Side-chain substitutions in a nanobody against a helix-turn-helix regulator

The target was a helix-turn-helix transcriptional regulator from the Terrabacteria group.

Target sequence: MKKQDCEKAGVFGMCPFVTAQHLLSGKWAILILQKLADGPKRFGALQRQIDITQATLSNQLKHLEGEGLIHREVFAEVPPRVEYSLTPIGEAFRPVLESIETWGNAYIAYLKEKTAH

Starting nanobody, numbered sequentially along the chain: DVQLVESGGGSVQAGGSLRLSCAASGKSFRLIVVGWFRQAPGKEREGVAAGAAENGRTYYADSVKGRFTVSLDNAENTVYLQMNSLKPEDTALYYCAAVLRGTDDDTEGYEDEYWGQGTQVTVSS

Computed backbone of the complex, before any changes:
């Protein structure tokens, strides 16, 4: 990975860290992507699986869809449904989610040790 | 306070036609996709047809293909089921199910599934 473009702080699309930070901005983006890694979800299912307001979920889904990480599909079938799912580039986020889980578990263990006494 | 309202049911002789409609009532909601179901007395509910406003895709059960047509009137936010060449075996309670999307300030972006109460279609031989 080339680091030259990160010297231009705030340049989306040139620095991978600035780009990732922008795409994952907000409290809920990682959680939504983690839930969609389990498979396609309807809006109501996401809302129930994440303790998130309707308005916040709507805004986060618009953000993730606008950045190309998720896809909203309308199924003309019986029963009718609308589902959100990961796009191919969103699926490529899986190794990042695995790393986040690994580090997150280590930090949770640190927190338990910190508060044990 | 959001309801799906079916209308257009009634009695007709075999070979006749009926047009059902399904419209959302209440606060500002837009129909995204609609499915039509039917249930005859003593039988399981079956899917009949579906249509999506934004991508134009449709579905028809084999038993109705070529006779039934789903269409959408965007100006009236209403979905229609045109039923032609009706047969006695089409006799059933017809109802719609839909995904609605909120369009006003307190419902914007919300999507959920809703079911109508049904309209009776009776086809006599």
């Amino acid at each position: 990975m080339k680091k030259q473009d990160c010297e231009k702080a705030g340049v989306f699309g040139m620095c991978p860290f600035v780009t990732a930070q922008h795409l994952l901005s907000g409290k809920w983006a990682i959680l939504i992507l983690q839930k969609l890694a389990d498979g396609p979800k309807r809006f109501g299912a996401l809302q129930r699986q994440i303790d998130i307001t309707q308005a916040t979920l709507s805004n986060q889904l618009k953000h993730l869809e606008g950045e190309g990480l998720i896809h909203r599909e309308v199924f003309a079938e019986v029963p009718p449904r609308v589902e959100y799912s990961l796009t191919p580039i969103g699926e490529a986020f899986r190794p990042v989610l695995e790393s986040i889980e690994t580090w997150g578990n280590a930090y949770i263990a640190y927190l338990k040790e910190k508060t044990a006494h | 306070d959001v309801q799906l309202v079916e209308s257009g049911g009634g009695s007709v002789q075999a070979g006749g036609s009926l047009r059902l409609s399904c419209a959302a009532s209440g606060k500002s909601f837009r129909l995204i996709v609609v499915g039509w179901f039917r249930q005859a007395p003593g039988k399981e509910r079956e899917g009949v047809a579906a249509g999506a406003a934004e991508n134009g895709r449709t579905y028809y059960a084999d038993s109705v293909k070529g006779r039934f047509t789903v269409s959408l009137d965007n100006a009236e936010n209403t979905v229609y089921l045109q039923m032609n060449s009706l047969k006695p075996e089409d006799t059933a309670l017809y109802y719609c199910a839909a995904v609605l999307r909120g369009t006003d300030d307190d419902t914007e972006g919300y999507e959920d599934e809703y079911w109508g109460q049904g309209t009776q279609v009776t086809v006599s031989s």

All structures and changes in binding described here were computed, not measured.

Y59D+G109E+Y110I was predicted to destabilize the complex greatly. The nanobody's Y59, in CDR2, had packed on target V78, while in CDR3 Y110 lay against target F43 and Q54, and G109 grazed F43 and S58. The variant could not be placed reliably, perhaps because two aromatic surfaces were lost and acids were brought near nonpolar side chains.

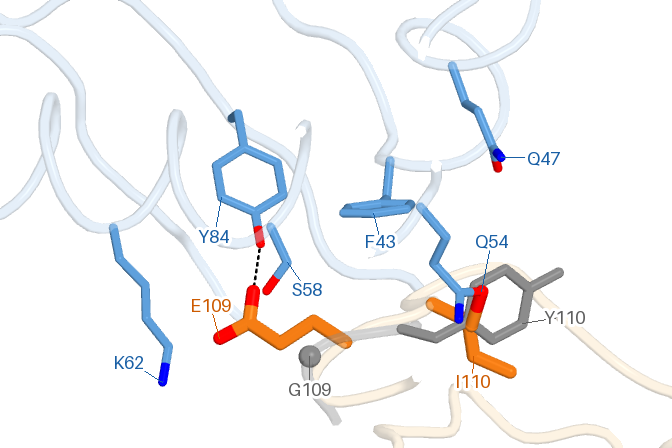
Y110I and G109E near target F43, Q54 and S58, with old side chains gray, new ones orange and target residues blue. In every panel, a dashed line is a polar contact in that particular model; the description keeps to bonds found in a majority of the models.

V33T+E54L+G109R was far inferior to the starting design by the score. In CDR1, V33 had nestled against target V74, A76 and P80, and in CDR2, E54 had formed a salt bridge with target R72. Threonine brings a hydroxyl to a nonpolar patch, and leucine cannot pair with arginine. Either may have mattered, but no dependable pose emerged.

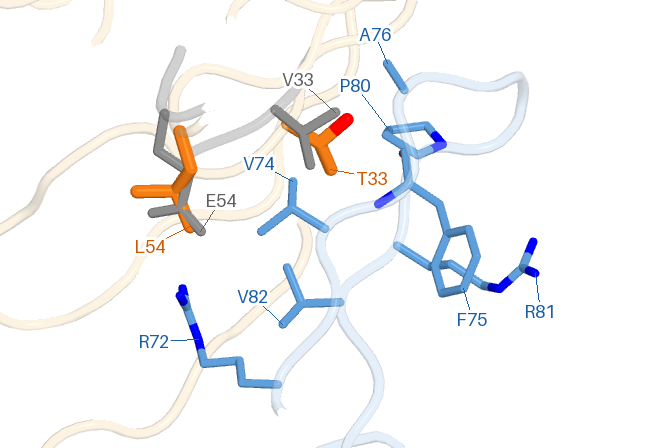
V33T and E54L, laid onto the earlier pose, near target R72, V74, A76 and P80.

With G35R+G51L+G109N, predicted binding was sharply reduced. The three glycines had only brushed the target: G35 at E77 and P80, G51 at A76, and G109 at F43 and S58. The new arrangement was uncertain, though glycine often occupies places with no room for a side chain.

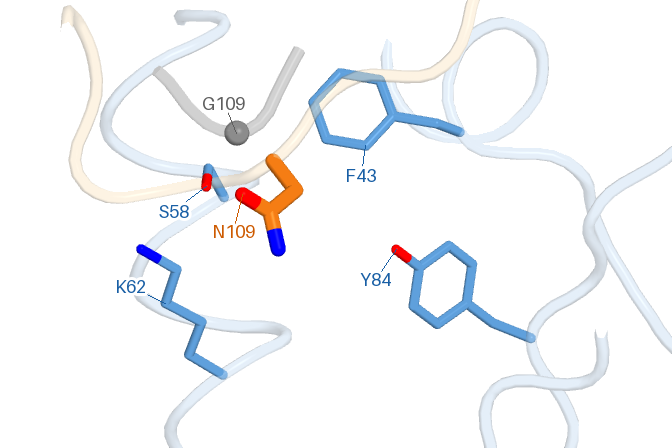
G109N, laid onto the earlier pose, near target F43 and S58.

I32K+A50G+T58L was predicted to be very damaging. The nanobody's I32 had packed on target V74 and A50 on target A76 and E77, with T58 at the fringe of A76. No trustworthy model resulted. Adding a charge beside valine and removing a close-fitting methyl group could both have weakened the packing.

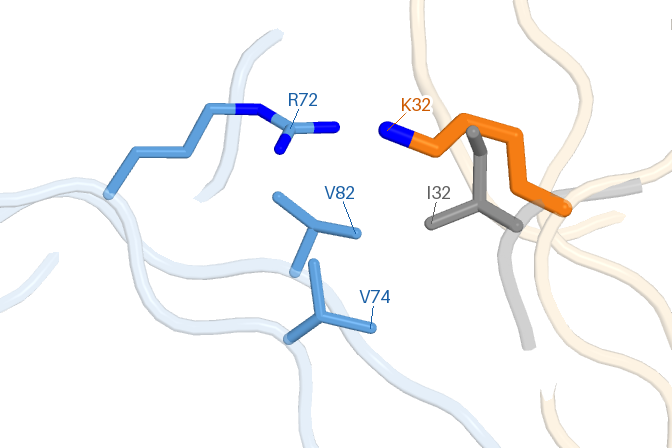
I32K near target R72, V74 and V82.

V33Y+Y59W+E111D was predicted to destabilize the complex severely, and its pose was unresolved. In CDR3, E111 had packed on target F43, formed a salt bridge with R72 and hydrogen-bonded to Y84. Aspartate keeps the charge but may fall short of these partners, while the larger rings at nanobody positions 33 and 59 may have crowded the target loop spanning A76 to P80.

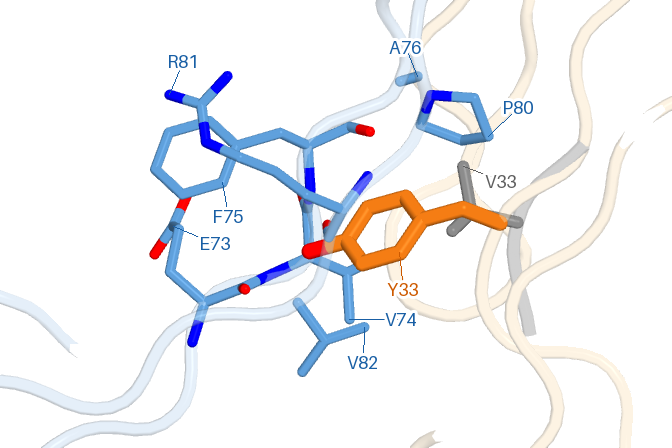
V33Y, laid onto the earlier pose, near target V74, A76 and P80.

Y110M+E111Y+E113Y was far inferior by the score. It removed the ring that had rested on target F43, along with two CDR3 salt bridges, from E111 to target R72 and from E113 to target R42. Tyrosine offers no negative charge to either arginine, which may be why no convincing complex was found.

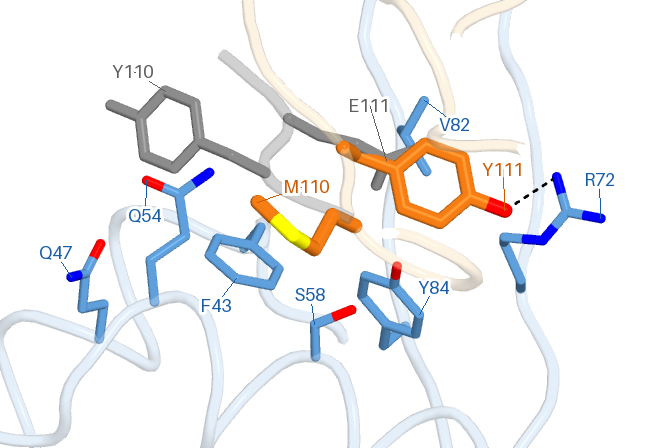
E111Y and Y110M near target F43, Q54, R72 and Y84.

Predicted binding was also greatly reduced by V33Y+V34F+G109Q. The nanobody's V33 had fitted against target V74, A76 and P80, with V34 just reaching P80 and G109 skimming F43 and S58. All three replacements were bulkier, suggesting crowding, although the model was too uncertain to locate a clash.

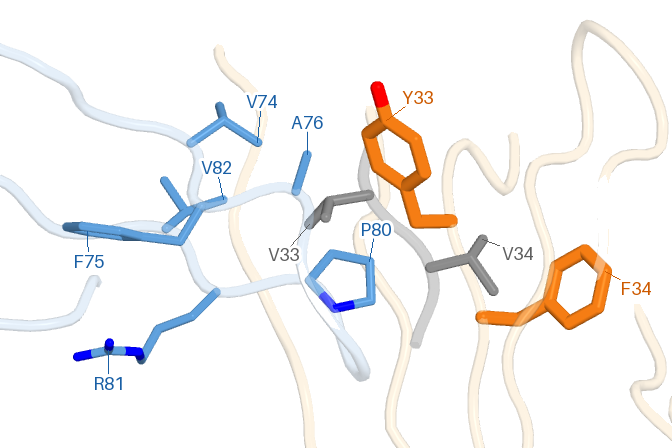
V33Y and V34F near target V74, A76 and P80.

R101W+T107G+E113D was inferior by the score. In CDR3, R101 had sat near the like charges of target K62 and R72, T107 had lightly touched target Q54, and E113 had paired with target R42. Removing a repulsion might have been expected to help, but the variant had no reliable pose, and the old contacts do not explain the loss.

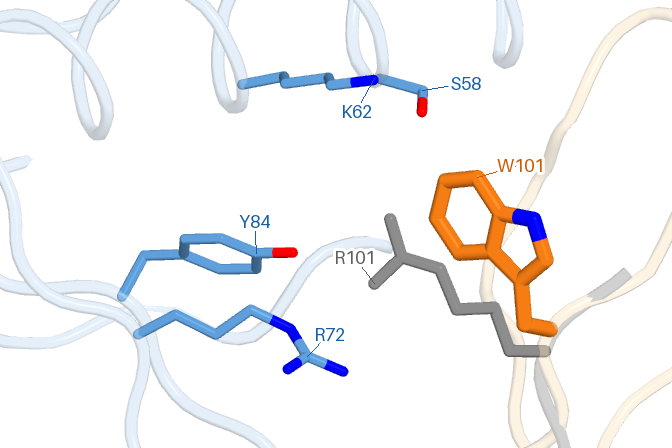
R101W near target K62 and R72.

V33A+V99S+Y110G was predicted to be highly damaging. Each substitution trimmed a packing side chain: V33 from the target's V74, A76 and P80, V99 in CDR3 from its R81 and V82, and Y110 from its F43 and Q54. So much lost surface plausibly left the nanobody without a well-defined position.

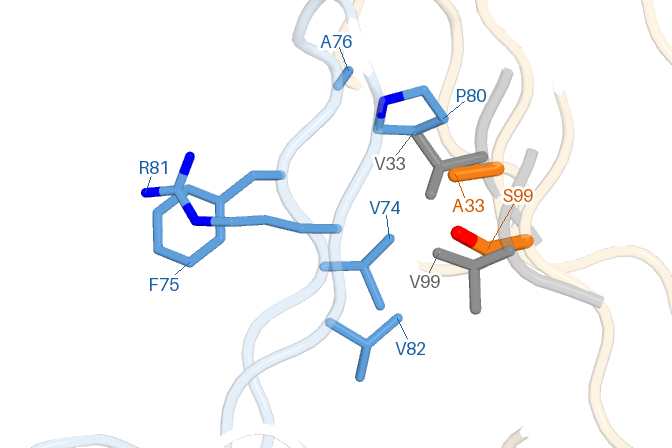
V33A and V99S near target V74, P80, R81 and V82.

I32F+Y59W+E113V was predicted to destabilize the complex markedly. Larger rings replaced the side chains resting on target V74 and V78, and valine displaced the acid paired with target R42. With the binding geometry undetermined, poor fit and lost charge pairing could not be told apart.

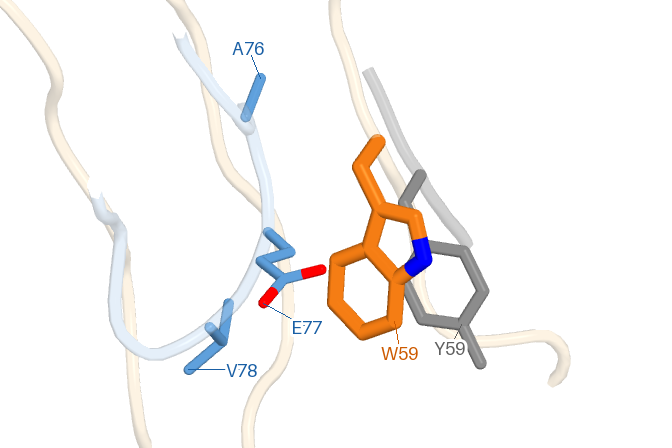
Y59W near target A76, E77 and V78.

With R57K+R101K, predicted binding was essentially unchanged. In CDR2, R57 had formed a salt bridge with target E73, whereas K57 merely grazed target A76. K101 remained near the positive charge of target R72, though no longer near K62. The bridge was apparently dispensable, or its loss was offset by milder repulsion. The starting nanobody remained the best design so far.

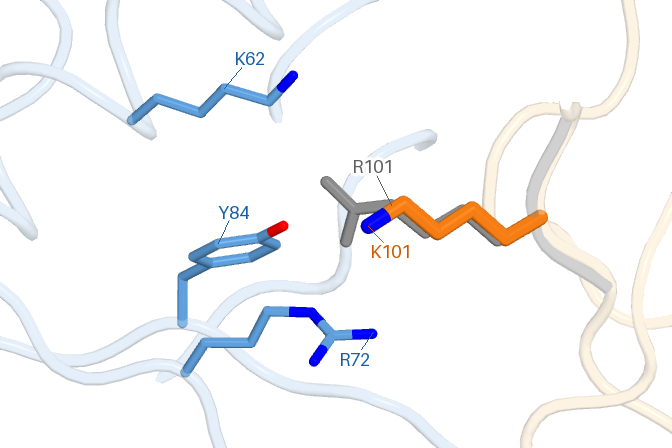
R101K near target K62 and R72.

A50P+Y59E+Y110T was far inferior by the score and yielded no credible pose. Proline may have distorted CDR2 where alanine had met target A76 and E77. The other substitutions removed the tyrosine rings covering target V78 and F43, and the new glutamate may have been repelled by target E77.

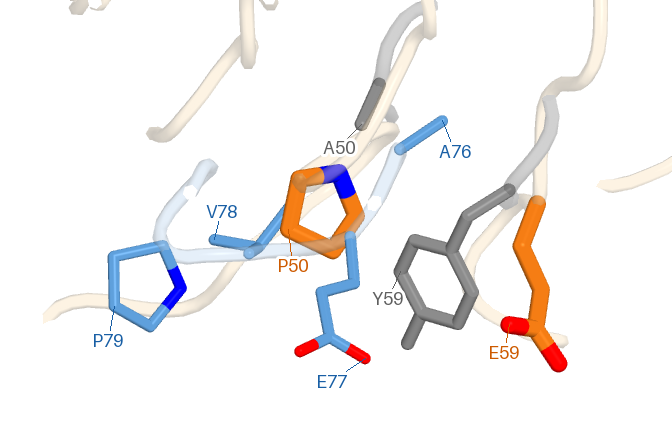
A50P and Y59E, laid onto the earlier pose, near target A76, E77 and V78.

R57K+A97L+E108N was predicted to stabilize the complex and became the best design so far. In CDR3, L97 packed on target P80 as alanine had, but with more nonpolar surface to offer. N108 gave up a salt bridge to target K62 for light contact with S58 and K62, and the nanobody's E111 gained packing on target V82. K57 again lost the bridge to target E73. Since R57K had already appeared in a neutral variant, the other two substitutions were the likelier sources of the gain.

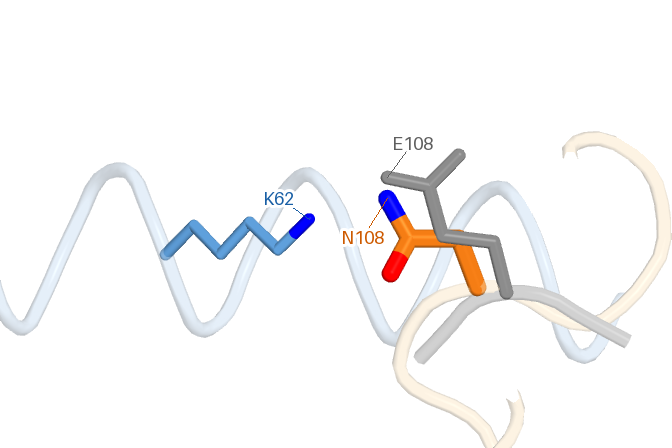
E108N near target K62.

Added to this new design, V34L+N55W was predicted to be strongly damaging. In CDR2, N55 had hydrogen-bonded to the backbone of target V74, and V34 had been at the edge of target P80. The pose became doubtful, possibly because tryptophan could not reproduce that compact polar contact or because leucine disturbed the nanobody's core.

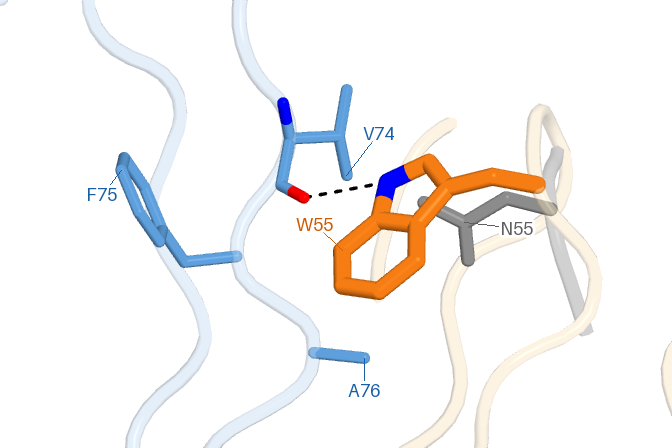
N55W near target V74, F75 and A76.

Predicted binding was improved by F29V+A52S+D104L, and all three were carried forward. Neither position 29 in CDR1 nor position 104 in CDR3 held a steady target contact before or after. S52, like the alanine it replaced, only skimmed target V74 and A76, and the nanobody's E111 lost its packing on target V82. These contacts do not account for the gain.

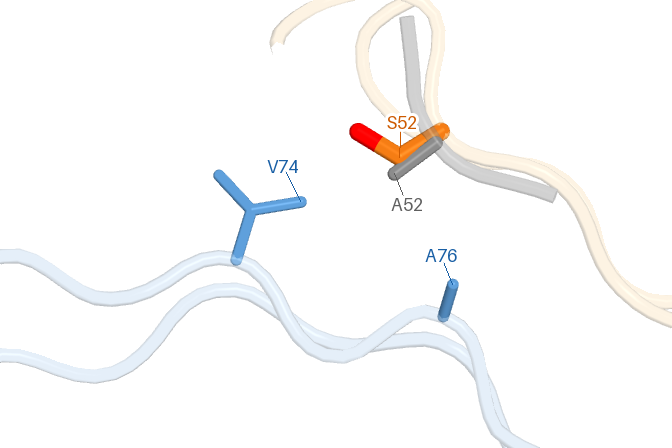
A52S near target V74 and A76.

R101Y+E113D was superior by the score and became the best design so far. R101 had by then only grazed target S58, and Y101 made no lasting contact, but the substitution removed a positive charge from a loop facing a basic surface. E113 had been merely packing on target R42, whereas D113 formed a salt bridge with it. Elsewhere, I32 gained packing on target V82, L104 on target Q54, and T107 a backbone hydrogen bond with target K62, suggesting that CDR3 had settled more closely. E113D had also appeared in an inferior variant, so its value may depend on its neighbours.

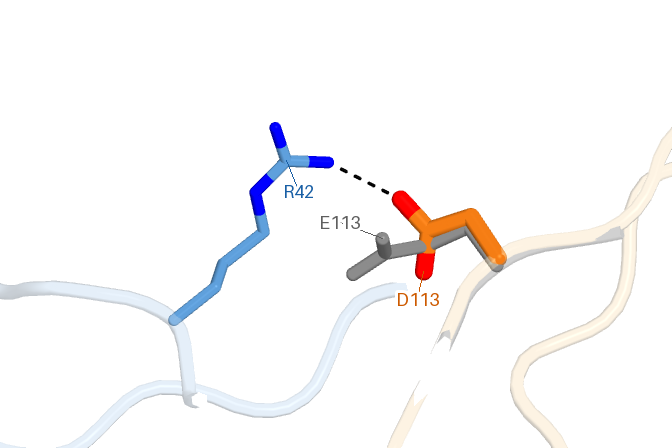
E113D beside target R42.

V29F+L97A+T107G was predicted to destabilize the complex greatly. Position 29 still had no steady contact and A97 still packed on target P80, but G107 lost the backbone hydrogen bond with target K62. The nanobody's I32 also left target V82, and N108 lost its hydrogen bond and packing with target S58. A smaller side chain at 97 and a more flexible backbone at 107 may have loosened CDR3.

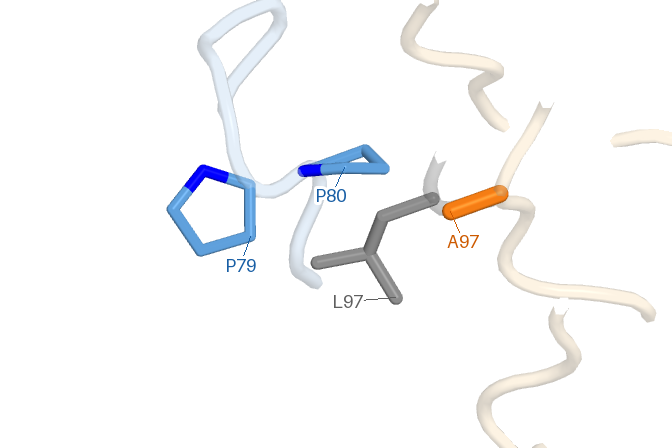
L97A near target P79 and P80.

L97A+L104D was far inferior to the best design so far by the score. A97 scarcely reached target P80, and D104 only brushed target Q54, where leucine had packed on both Q54 and A55. The nanobody's I32, T107 and N108 lost their packing or hydrogen bonds with target V82, K62 and S58, respectively. The two leucines seem to have supported contacts beyond their own, although neither was tested alone.

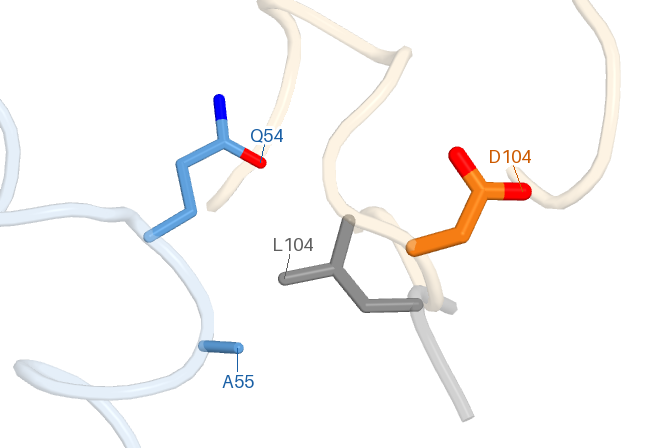
L104D near target Q54 and A55.

The best design overall carried F29V+A52S+R57K+A97L+R101Y+D104L+E108N+E113D. It was far superior to the start by the score, and its interface was predicted with moderate confidence.

Final nanobody: DVQLVESGGGSVQAGGSLRLSCAASGKSVRLIVVGWFRQAPGKEREGVAAGSAENGKTYYADSVKGRFTVSLDNAENTVYLQMNSLKPEDTALYYCLAVLYGTLDDTNGYEDDYWGQGTQVTVSS

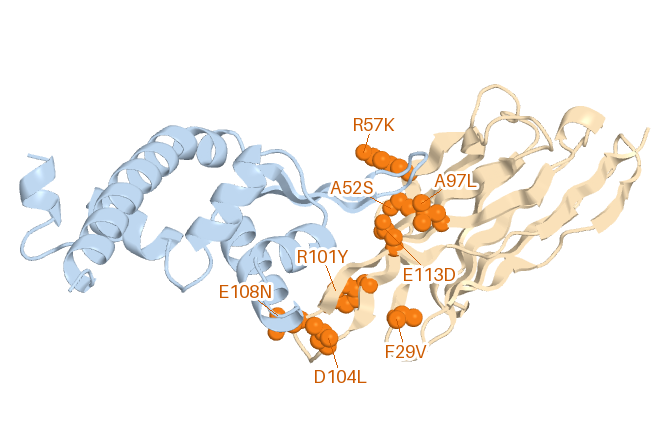
The final complex, with the target pale blue, the nanobody pale orange and side chains that differ from the start as orange spheres.

The predictions favor close-fitting, mostly nonpolar side chains along the target's V74 to V82 stretch: nanobody I32, V33, framework F37, A50, Y59, L97 and V99. Against the target's helices they favor an aromatic Y110 on F43 and Q54, a hydrophobic L104 on Q54 and A55, and a T107, N108 and G109 segment that hydrogen-bonds with K62 and S58. The target's arginines call for acids, with nanobody E54 and E111 pairing with R72 and D113 with R42; E111 also reaches target F43 and Y84. Salt bridges to target E73 and K62 appeared expendable.

The predictions argue against bulky residues at nanobody positions 33 to 35 and 109, against replacing Y59 or Y110, and against trimming the leucines or removing the acids that face arginines. They also lean toward an uncharged residue at 101. Because substitutions were always made in combination, these preferences are firmer as a pattern than at any single position.